Reading a nanobody interface with a Zhihengliuella helix-two turn-helix protein

How does a binder grip a surface where greasy side chains lie among charged ones? Covering hydrocarbon is usually favorable, but covering a charge takes away its water. This is the problem posed by the integration host factor-like helix-two turn-helix domain-containing protein from Zhihengliuella, and the binder here is a nanobody.

Target sequence: MVLKSLSDEDRAQARAKALRSRTRRAEIKESFRTGNISIGEVLDLAATDEAVGRLRVADLLEAVPGVGHVRAAALMERLGISANRRVRGLGRKQQAALKDHFS

Starting nanobody: DVQLQASGGGSVQAGGSLRLSCVASQNISGINVLGWYRQVPGSQRERVALIVFDVTAYAGSVEGRFTISRDNAKNSIYLQMNNLKPEDSAVYYCRAKHGKSYWGQGTQVTVSS

Co-folded model of the target and the binder:
């Protein structure tokens, strides 16, 4: 049936896009964890890429060796960043503060 | 270790185009962080364009005018520079990062008004 076929294809495409987005966020997070890219590079990528922009700030910080949930939450609280904030949602001052913290 | 050789610089009038090339000494398909930087004497080196995996980013001053790309089959990184302005004059350096950063030797771009 054509309508059922088109609906099934739409759901498959959405699932594939979601998988690609999750994969991309994981790749960026791992690159940040290993020091292969800087916080400034993550911020630059988030400005142009939707998947990277949706990366949670907490998840990014927790990727850093030695930074667990408690330390990440404490840093975010100090910088005025809400617990559910995504990287794309960071204001200019918050981005600068993160860059300064990692410098 | 990866050796990078940059080329394609030169002199061009404002509004012109140049294509920079950076050839790696070995296969770059496994290198996921690539970029182009530029430096004017007396200033810090600035990031112009970045690829991380398949994601690109650009400095605001070059967005819409410059395009970074890679060709893994040719072990090459490119920077297409269109609508060049005198403020784009600098030495351009390619970079590949795989654990360590590897830098090209630089290629001079001079844009005259």
């Amino acid at each position: 049936m054509v309508l059922k076929s088109l609906s099934d294809e739409d759901r498959a495409q959405a699932r594939a896009k979601a998988l690609r987005s999750r994969t991309r966020r994981a790749e960026i997070k791992e690159s940040f964890r290993t020091g292969n890219i800087s916080i400034g590079e993550v911020l630059d990528l988030a400005a142009t890429d939707e998947a990277v922009g949706r990366l949670r700030v907490a998840d990014l910080l927790e990727a850093v060796p030695g930074v667990g949930h408690v330390r990440a939450a404490a840093l975010m609280e100090r910088l005025g960043i809400s617990a559910n904030r995504r990287v794309r949602g960071l204001g200019r001052k918050q981005q600068a503060a993160l860059k300064d913290h990692f410098s | 270790d990866v050796q990078l050789q940059a080329s394609g610089g030169g002199s061009v009038q404002a509004g012109g185009s140049l294509r920079l090339s950076c050839v790696a000494s070995q296969n770059i398909s496994g290198i996921n962080v690539l970029g182009w930087y530029r430096q004017v004497p007396g200033s810090q080196r600035e990031r112009v364009a970045l690829i991380v995996f398949d994601v690109t980013a650009y400095a605001g001053s070059v967005e819409g005018r410059f395009t970074i790309s890679r060709d893994n089959a040719k072990n090459s990184i490119y920077l297409q520079m269109n609508n060049l302005k005198p403020e784009d004059s600098a030495v351009y350096y390619c970079r590949a990062k795989h654990g360590k950063s590897y830098w090209g030797q630089g290629t001079q771009v001079t844009v005259s008004s």

Residues are numbered sequentially along each chain, without an antibody scheme. The site brings the target's Ile28, Ile37 and Leu45 together with acidic Glu27, Glu41, Asp44 and Asp49, basic Arg24, and polar Ser31, Asn36 and Thr48. Every structure and outcome below is a model's prediction, untested by experiment. Mutations are always in the nanobody, and each mutant is compared with its parent, the best design up to that point.

1. In CDR2, Val52 lies against the target's Ile28, Ile37 and Leu45, and Phe53 against its Glu27. What do valine 52 to alanine and phenylalanine 53 to tyrosine together do to binding? They have little predicted effect, so the parent stays. Ala52 reaches only Leu45, while Tyr53 keeps Glu27 and hydrogen-bonds to Ser31. The binder's Lys97 trades a backbone hydrogen bond at Gly35 for one at Asn36 and gains a salt bridge to Glu41. Gains and losses may cancel.

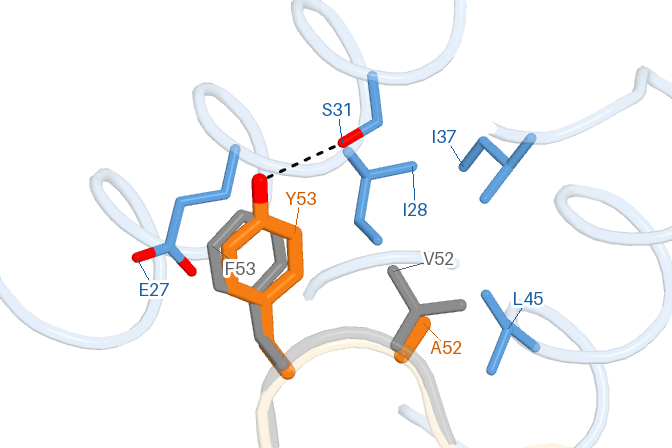
Valine 52 to alanine and phenylalanine 53 to tyrosine near the target's Glu27, Ile28, Ser31, Ile37 and Leu45, with old side chains gray, new ones orange and target residues blue. In every panel, a dashed line is a polar contact in that particular model; the description keeps to bonds found in a majority of the models.

2. Leu50 of CDR2 rests against the target's Glu41 and Leu45. Does leucine 50 to arginine make the nanobody bind better? No, it is predicted to bind far worse. The model finds no convincing placement for the mutant. Although acids lie nearby, a long, charged side chain probably fits poorly where leucine sat.

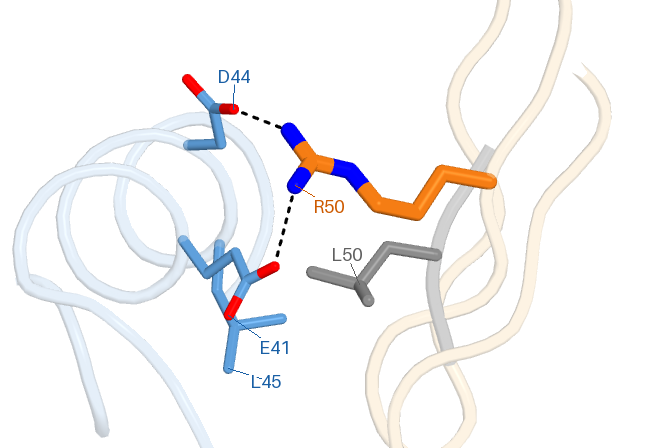
Leucine 50 to arginine, with the target's Glu41, Asp44 and Leu45.

3. Phe53 leans on the target's Glu27. Does phenylalanine 53 to tyrosine, on its own, hurt or help? It helps predicted binding, and this mutant becomes the parent. Tyr53 touches the same glutamate with no new hydrogen bond, so the contacts do not explain the gain, though a hydroxyl may suit these polar surroundings. By comparison, the alanine in the first mutant seems to have canceled this benefit.

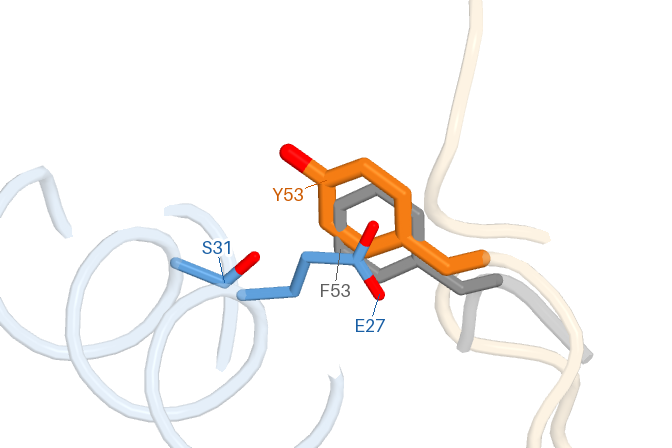
Phenylalanine 53 to tyrosine, with the target's Glu27 and Ser31.

4. Ala57 of CDR2 touches the target's Asp44 and Leu45. Which way does affinity move with alanine 57 to valine? The prediction moves sharply downward. No reliable bound arrangement emerges, so any reason is tentative, but extra hydrocarbon may be unwelcome beside the carboxylate of Asp44.

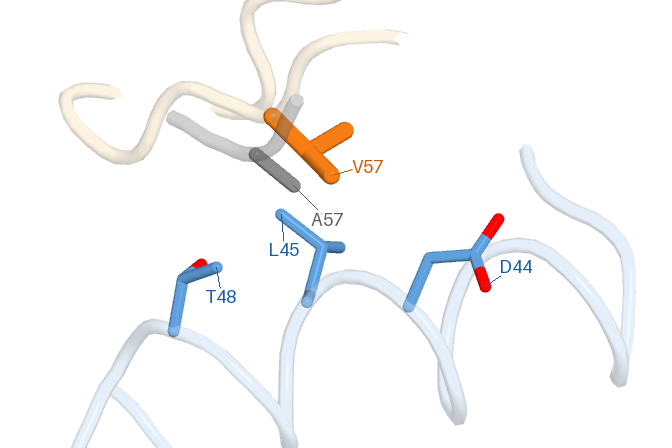
Alanine 57 to valine, with the target's Asp44, Leu45 and Thr48.

5. Next to Ala57 and its contacts with Asp44 and Leu45, the binder's Thr56 makes a backbone hydrogen bond to the target's Thr48. Do threonine 56 to arginine and alanine 57 to isoleucine weaken the interaction? Yes, greatly, in the model. Ile57 keeps alanine's partners, but Arg56 only grazes Thr48. The binder's Leu50 also loses Leu45, and its Arg95 loses a salt bridge to Glu41. The result resembles that of valine at 57, but neither mutation can be blamed alone.

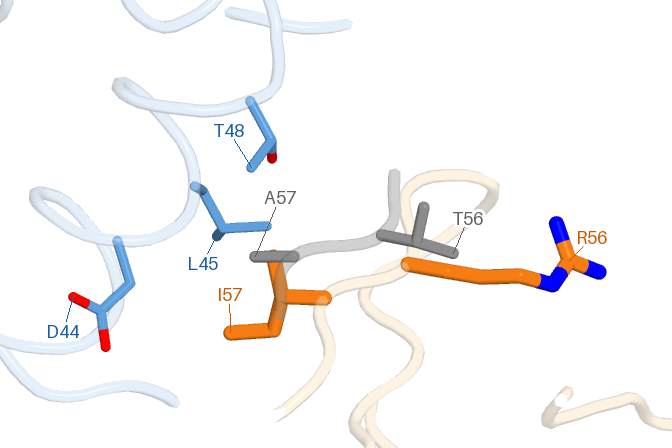
Threonine 56 to arginine and alanine 57 to isoleucine, with the target's Asp44, Leu45 and Thr48.

6. In CDR3, Arg95 forms a salt bridge with the target's Glu41, while His98 has no lasting contact. What do arginine 95 to asparagine and histidine 98 to aspartate do to binding? They are predicted to improve it, and both pass into the new parent. Asn95 makes no stable contact, Asp98 just brushes the target's Asn36, and the binder's Lys97 loses its hydrogen bond to the Gly35 backbone. These contacts do not account for the gain, and the credit cannot be divided. The salt bridge is evidently dispensable in this combination.

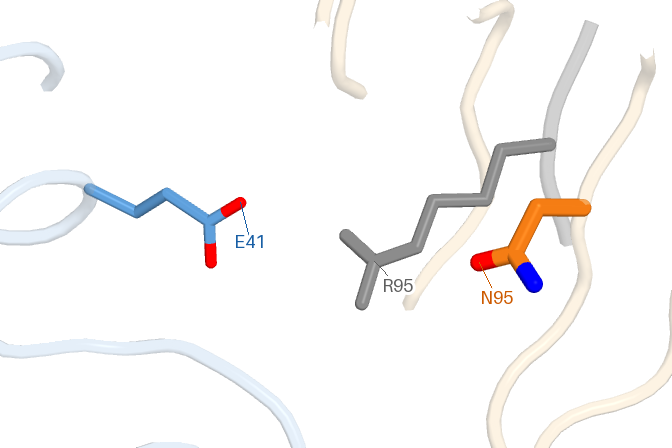
Arginine 95 to asparagine, with the target's Glu41.

7. The parent's Tyr53 lies against the target's Glu27. Does tyrosine 53 to asparagine give better binding? No, the computed binding is much worse. Asn53 scarcely reaches Glu27, and the binder's Val33 and Lys97 both lose touch with the target's Asn36. The ring may help seat the neighboring loops in a way that a short amide cannot.

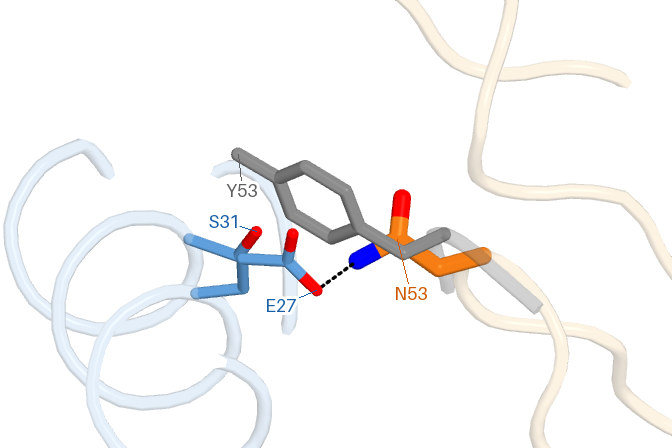
Tyrosine 53 to asparagine, with the target's Glu27 and Ser31.

8. With Tyr53 again starting against the target's Glu27, does tyrosine 53 to phenylalanine hurt or help? It hurts predicted binding. The ring still meets Glu27, but the binder's Val33 loses the target's Asn36. This agrees with the third mutant and suggests that the hydroxyl contributes even without a steady hydrogen bond to the target.

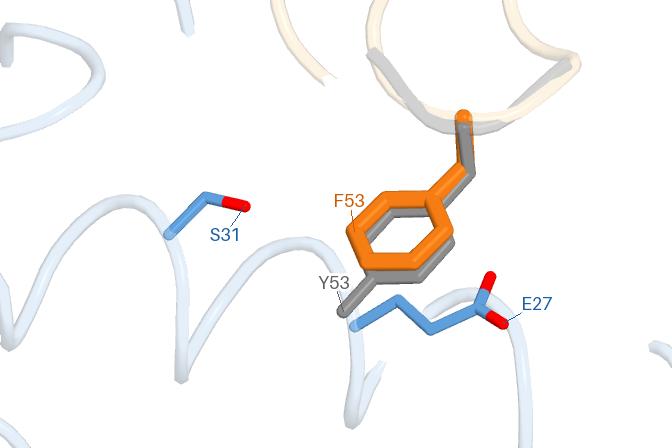
Tyrosine 53 to phenylalanine, with the target's Glu27 and Ser31.

9. Tyr53 contacts the target's Glu27, and Gly99 of CDR3 makes a backbone hydrogen bond to its Asn36. Where does affinity go with tyrosine 53 to histidine and glycine 99 to histidine? It is expected to stay about level, and the parent is kept. Both contacts survive. Histidine's polar ring may stand in for tyrosine, although the paired mutations could mask each other.

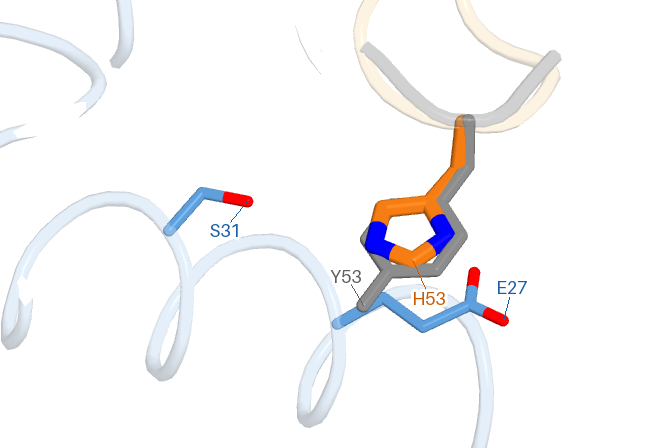
Tyrosine 53 to histidine, with the target's Glu27 and Ser31.

10. Does tyrosine 53 to serine, which replaces the ring lying on the target's Glu27, weaken the interaction? Yes, the modelled interaction weakens. Ser53 touches Glu27 and even hydrogen-bonds to it, but that apparently cannot replace a broad ring. Why serine costs less than asparagine is uncertain, though this bond may soften the loss.

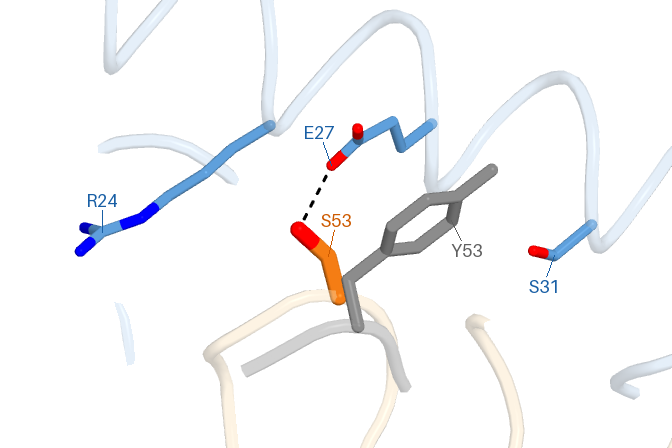
Tyrosine 53 to serine, with the target's Arg24, Glu27 and Ser31.

11. In this parent, Val52 nestles against the target's Ile28 and Leu45. What does valine 52 to leucine do to binding? It severely impairs it in the prediction. Leu52 keeps both partners and adds Ile37, so lost contact is not the explanation. With alanine also appearing costly, this hydrophobic patch probably favors valine's particular size and shape.

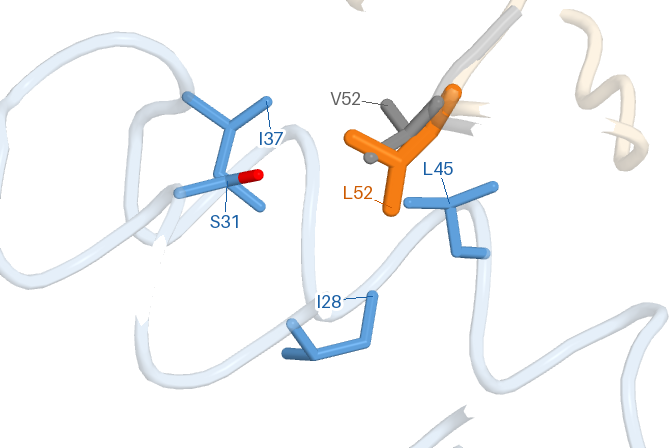
Valine 52 to leucine, with the target's Ile28, Ser31, Ile37 and Leu45.

12. Gly99 meets the target's Asn36 through a backbone hydrogen bond. Does glycine 99 to leucine improve binding? No, predicted binding stays about the same, and glycine remains. Leu99 preserves the bond and adds contact with the target's Thr34. A backbone bond needs no particular side chain, which may explain why this position appears so tolerant.

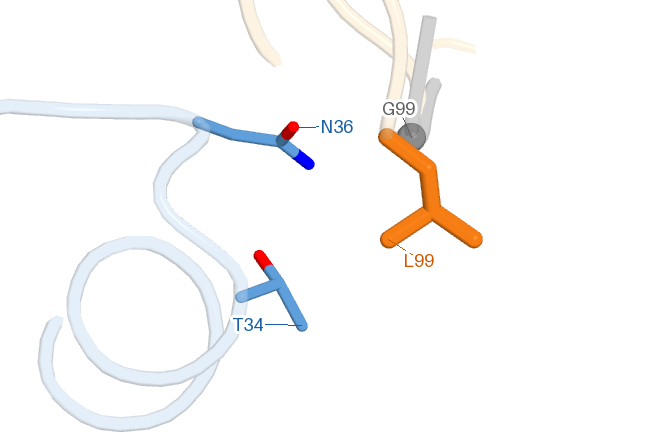
Glycine 99 to leucine, with the target's Thr34 and Asn36.

13. Thr56 and Gly99 make backbone hydrogen bonds to the target's Thr48 and Asn36, respectively. Do threonine 56 to methionine and glycine 99 to leucine hurt or help? Neither, according to the model, so the parent stands. Both bonds persist, and Leu99 again touches Thr34. Since leucine alone changed little, methionine seems to be tolerated too.

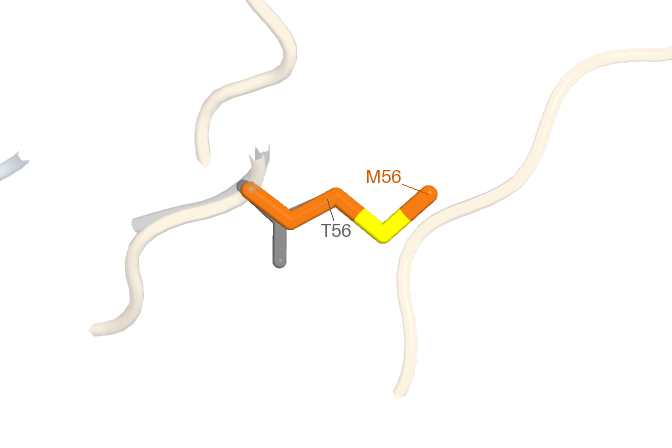
Threonine 56 to methionine, with no target residue near enough to draw.

14. Leu50 now rests against only the target's Glu41. Which way does affinity move with leucine 50 to tyrosine? Steeply downward, by prediction. Tyr50 touches Glu41 and Asp44 and hydrogen-bonds to the latter, but the nanobody shifts. Its Tyr53 gains contact with Arg24 and Ile28 and a hydrogen bond to Ser31, while its Val33 loses Asn36 and Ile37 and its Arg47 no longer lies snugly against Glu41. Like arginine, tyrosine is probably too large here.

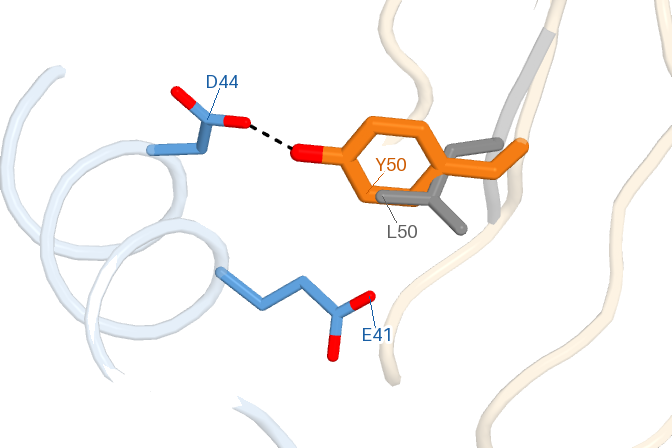
Leucine 50 to tyrosine, with the target's Glu41 and Asp44 and the old binder overlaid on the new pose.

15. Val33 of CDR1 sits against the target's Asn36 and Ile37. Does valine 33 to threonine weaken the interaction? Yes, it is predicted to. Thr33 keeps Asn36 but loses Ile37. The two side chains are nearly the same shape, so the likely cause is a hydroxyl replacing a methyl that suited the nonpolar isoleucine.

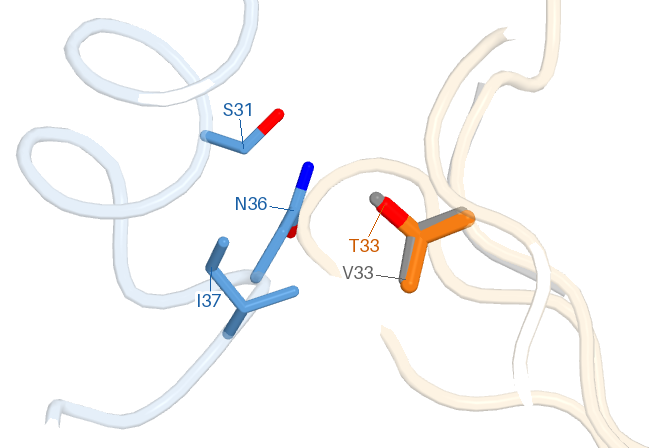
Valine 33 to threonine, with the target's Ser31, Asn36 and Ile37.

16. Lys97 of CDR3 lies along the target's Asn36. What does lysine 97 to isoleucine do to binding? The model predicts a large loss. It cannot place this mutant with confidence, so there are no new contacts to interpret. A flexible, positive side chain may suit this polar loop and the nearby acids better than a branched, greasy one.

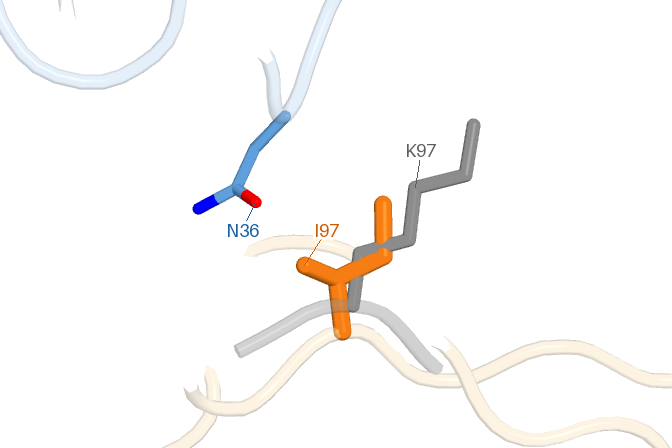
Lysine 97 to isoleucine, with the target's Asn36 and the mutant overlaid on the parent's pose.

17. Ala57 still touches the target's Asp44 and Leu45. Does alanine 57 to threonine make the nanobody bind better? Yes, predicted binding rises, and this mutant becomes the parent. Thr57 contacts Leu45 but no longer Asp44. Valine has almost the same shape and fared far worse in an earlier parent, so size alone is an unlikely explanation. Threonine may offer a methyl to Leu45 while its hydroxyl tolerates the acidic surroundings, though no hydrogen bond to the target appears.

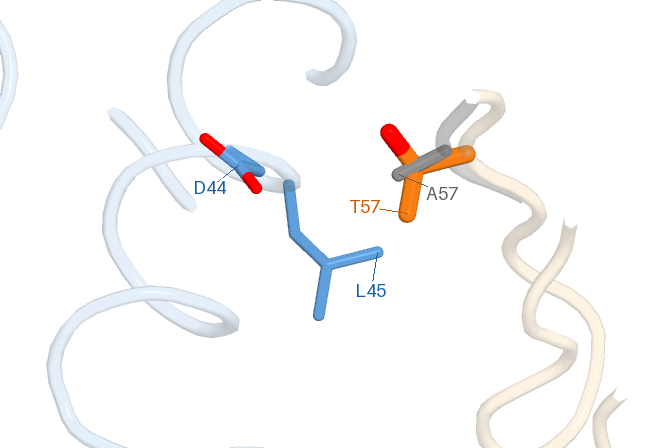
Alanine 57 to threonine, with the target's Asp44 and Leu45.

18. The nanobody's own Ile28, in CDR1, makes no consistent contact with the target. Does isoleucine 28 to leucine hurt or help? Neither, as computed, and the parent is retained. Leu28 also stays clear of the target, so this conservative exchange probably leaves the interface undisturbed.

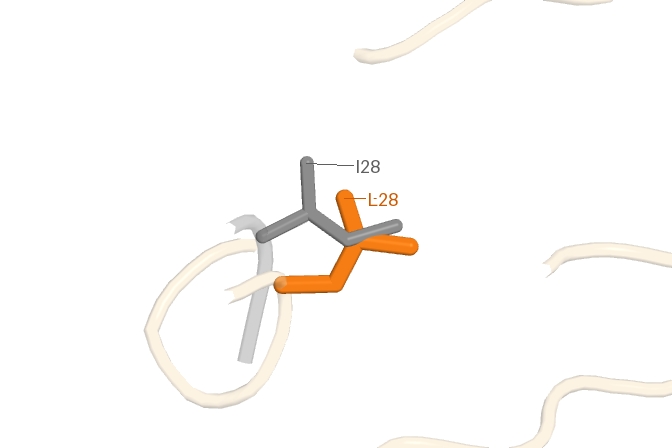
Isoleucine 28 to leucine in the binder, with no target residue near enough to draw.

The best design overall is mutant 17, which carries phenylalanine 53 to tyrosine, alanine 57 to threonine, arginine 95 to asparagine and histidine 98 to aspartate. It is predicted to bind far better than the starting nanobody, and its interface is modelled with confidence.

Final nanobody: DVQLQASGGGSVQAGGSLRLSCVASQNISGINVLGWYRQVPGSQRERVALIVYDVTTYAGSVEGRFTISRDNAKNSIYLQMNNLKPEDSAVYYCNAKDGKSYWGQGTQVTVSS

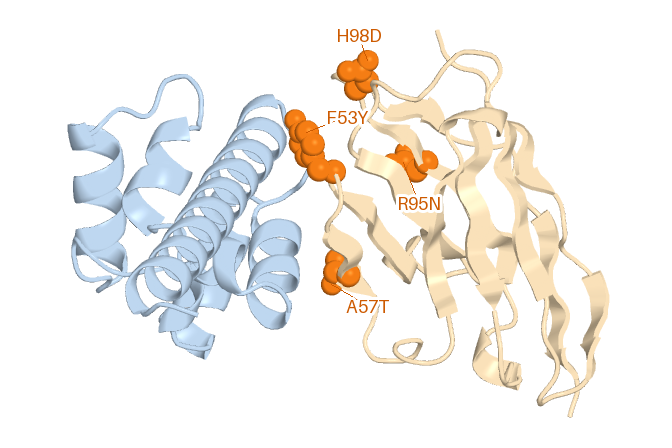
The whole final complex, with the target pale blue, the binder pale orange and side chains that differ from the start as orange spheres.

What, then, does this target want? The predictions favor compact nonpolar side chains over its hydrophobic patch and the adjoining surface: the binder's Val52 against Ile28, Ile37 and Leu45, Val33 against Asn36 and Ile37, and Leu50 against Glu41. Where the binder borders acids, they favor partly polar residues, namely tyrosine at 53 over Glu27 and threonine at 57 beside Leu45. Lys97 is best kept along the target's Asn36, and Asn95 and Asp98 are favored as a pair. The final model also has the binder's framework Arg47 forming salt bridges with Glu41 and Asp44, its Asp54 pairing with Arg24 despite the like charge of nearby Glu27, and its Val55 touching Arg24, Leu45 and Asp49, although no mutant probes these positions. Binder position 99, which bonds through its backbone, appears flexible in its choice of side chain.

The predictions argue against larger residues at 50 or 52, loss of the ring or its polarity at 53, added pure hydrocarbon at 57, a hydroxyl at 33 and isoleucine at 97. Throughout, they favor a side chain whose shape and polarity match its surroundings over one that merely adds a contact.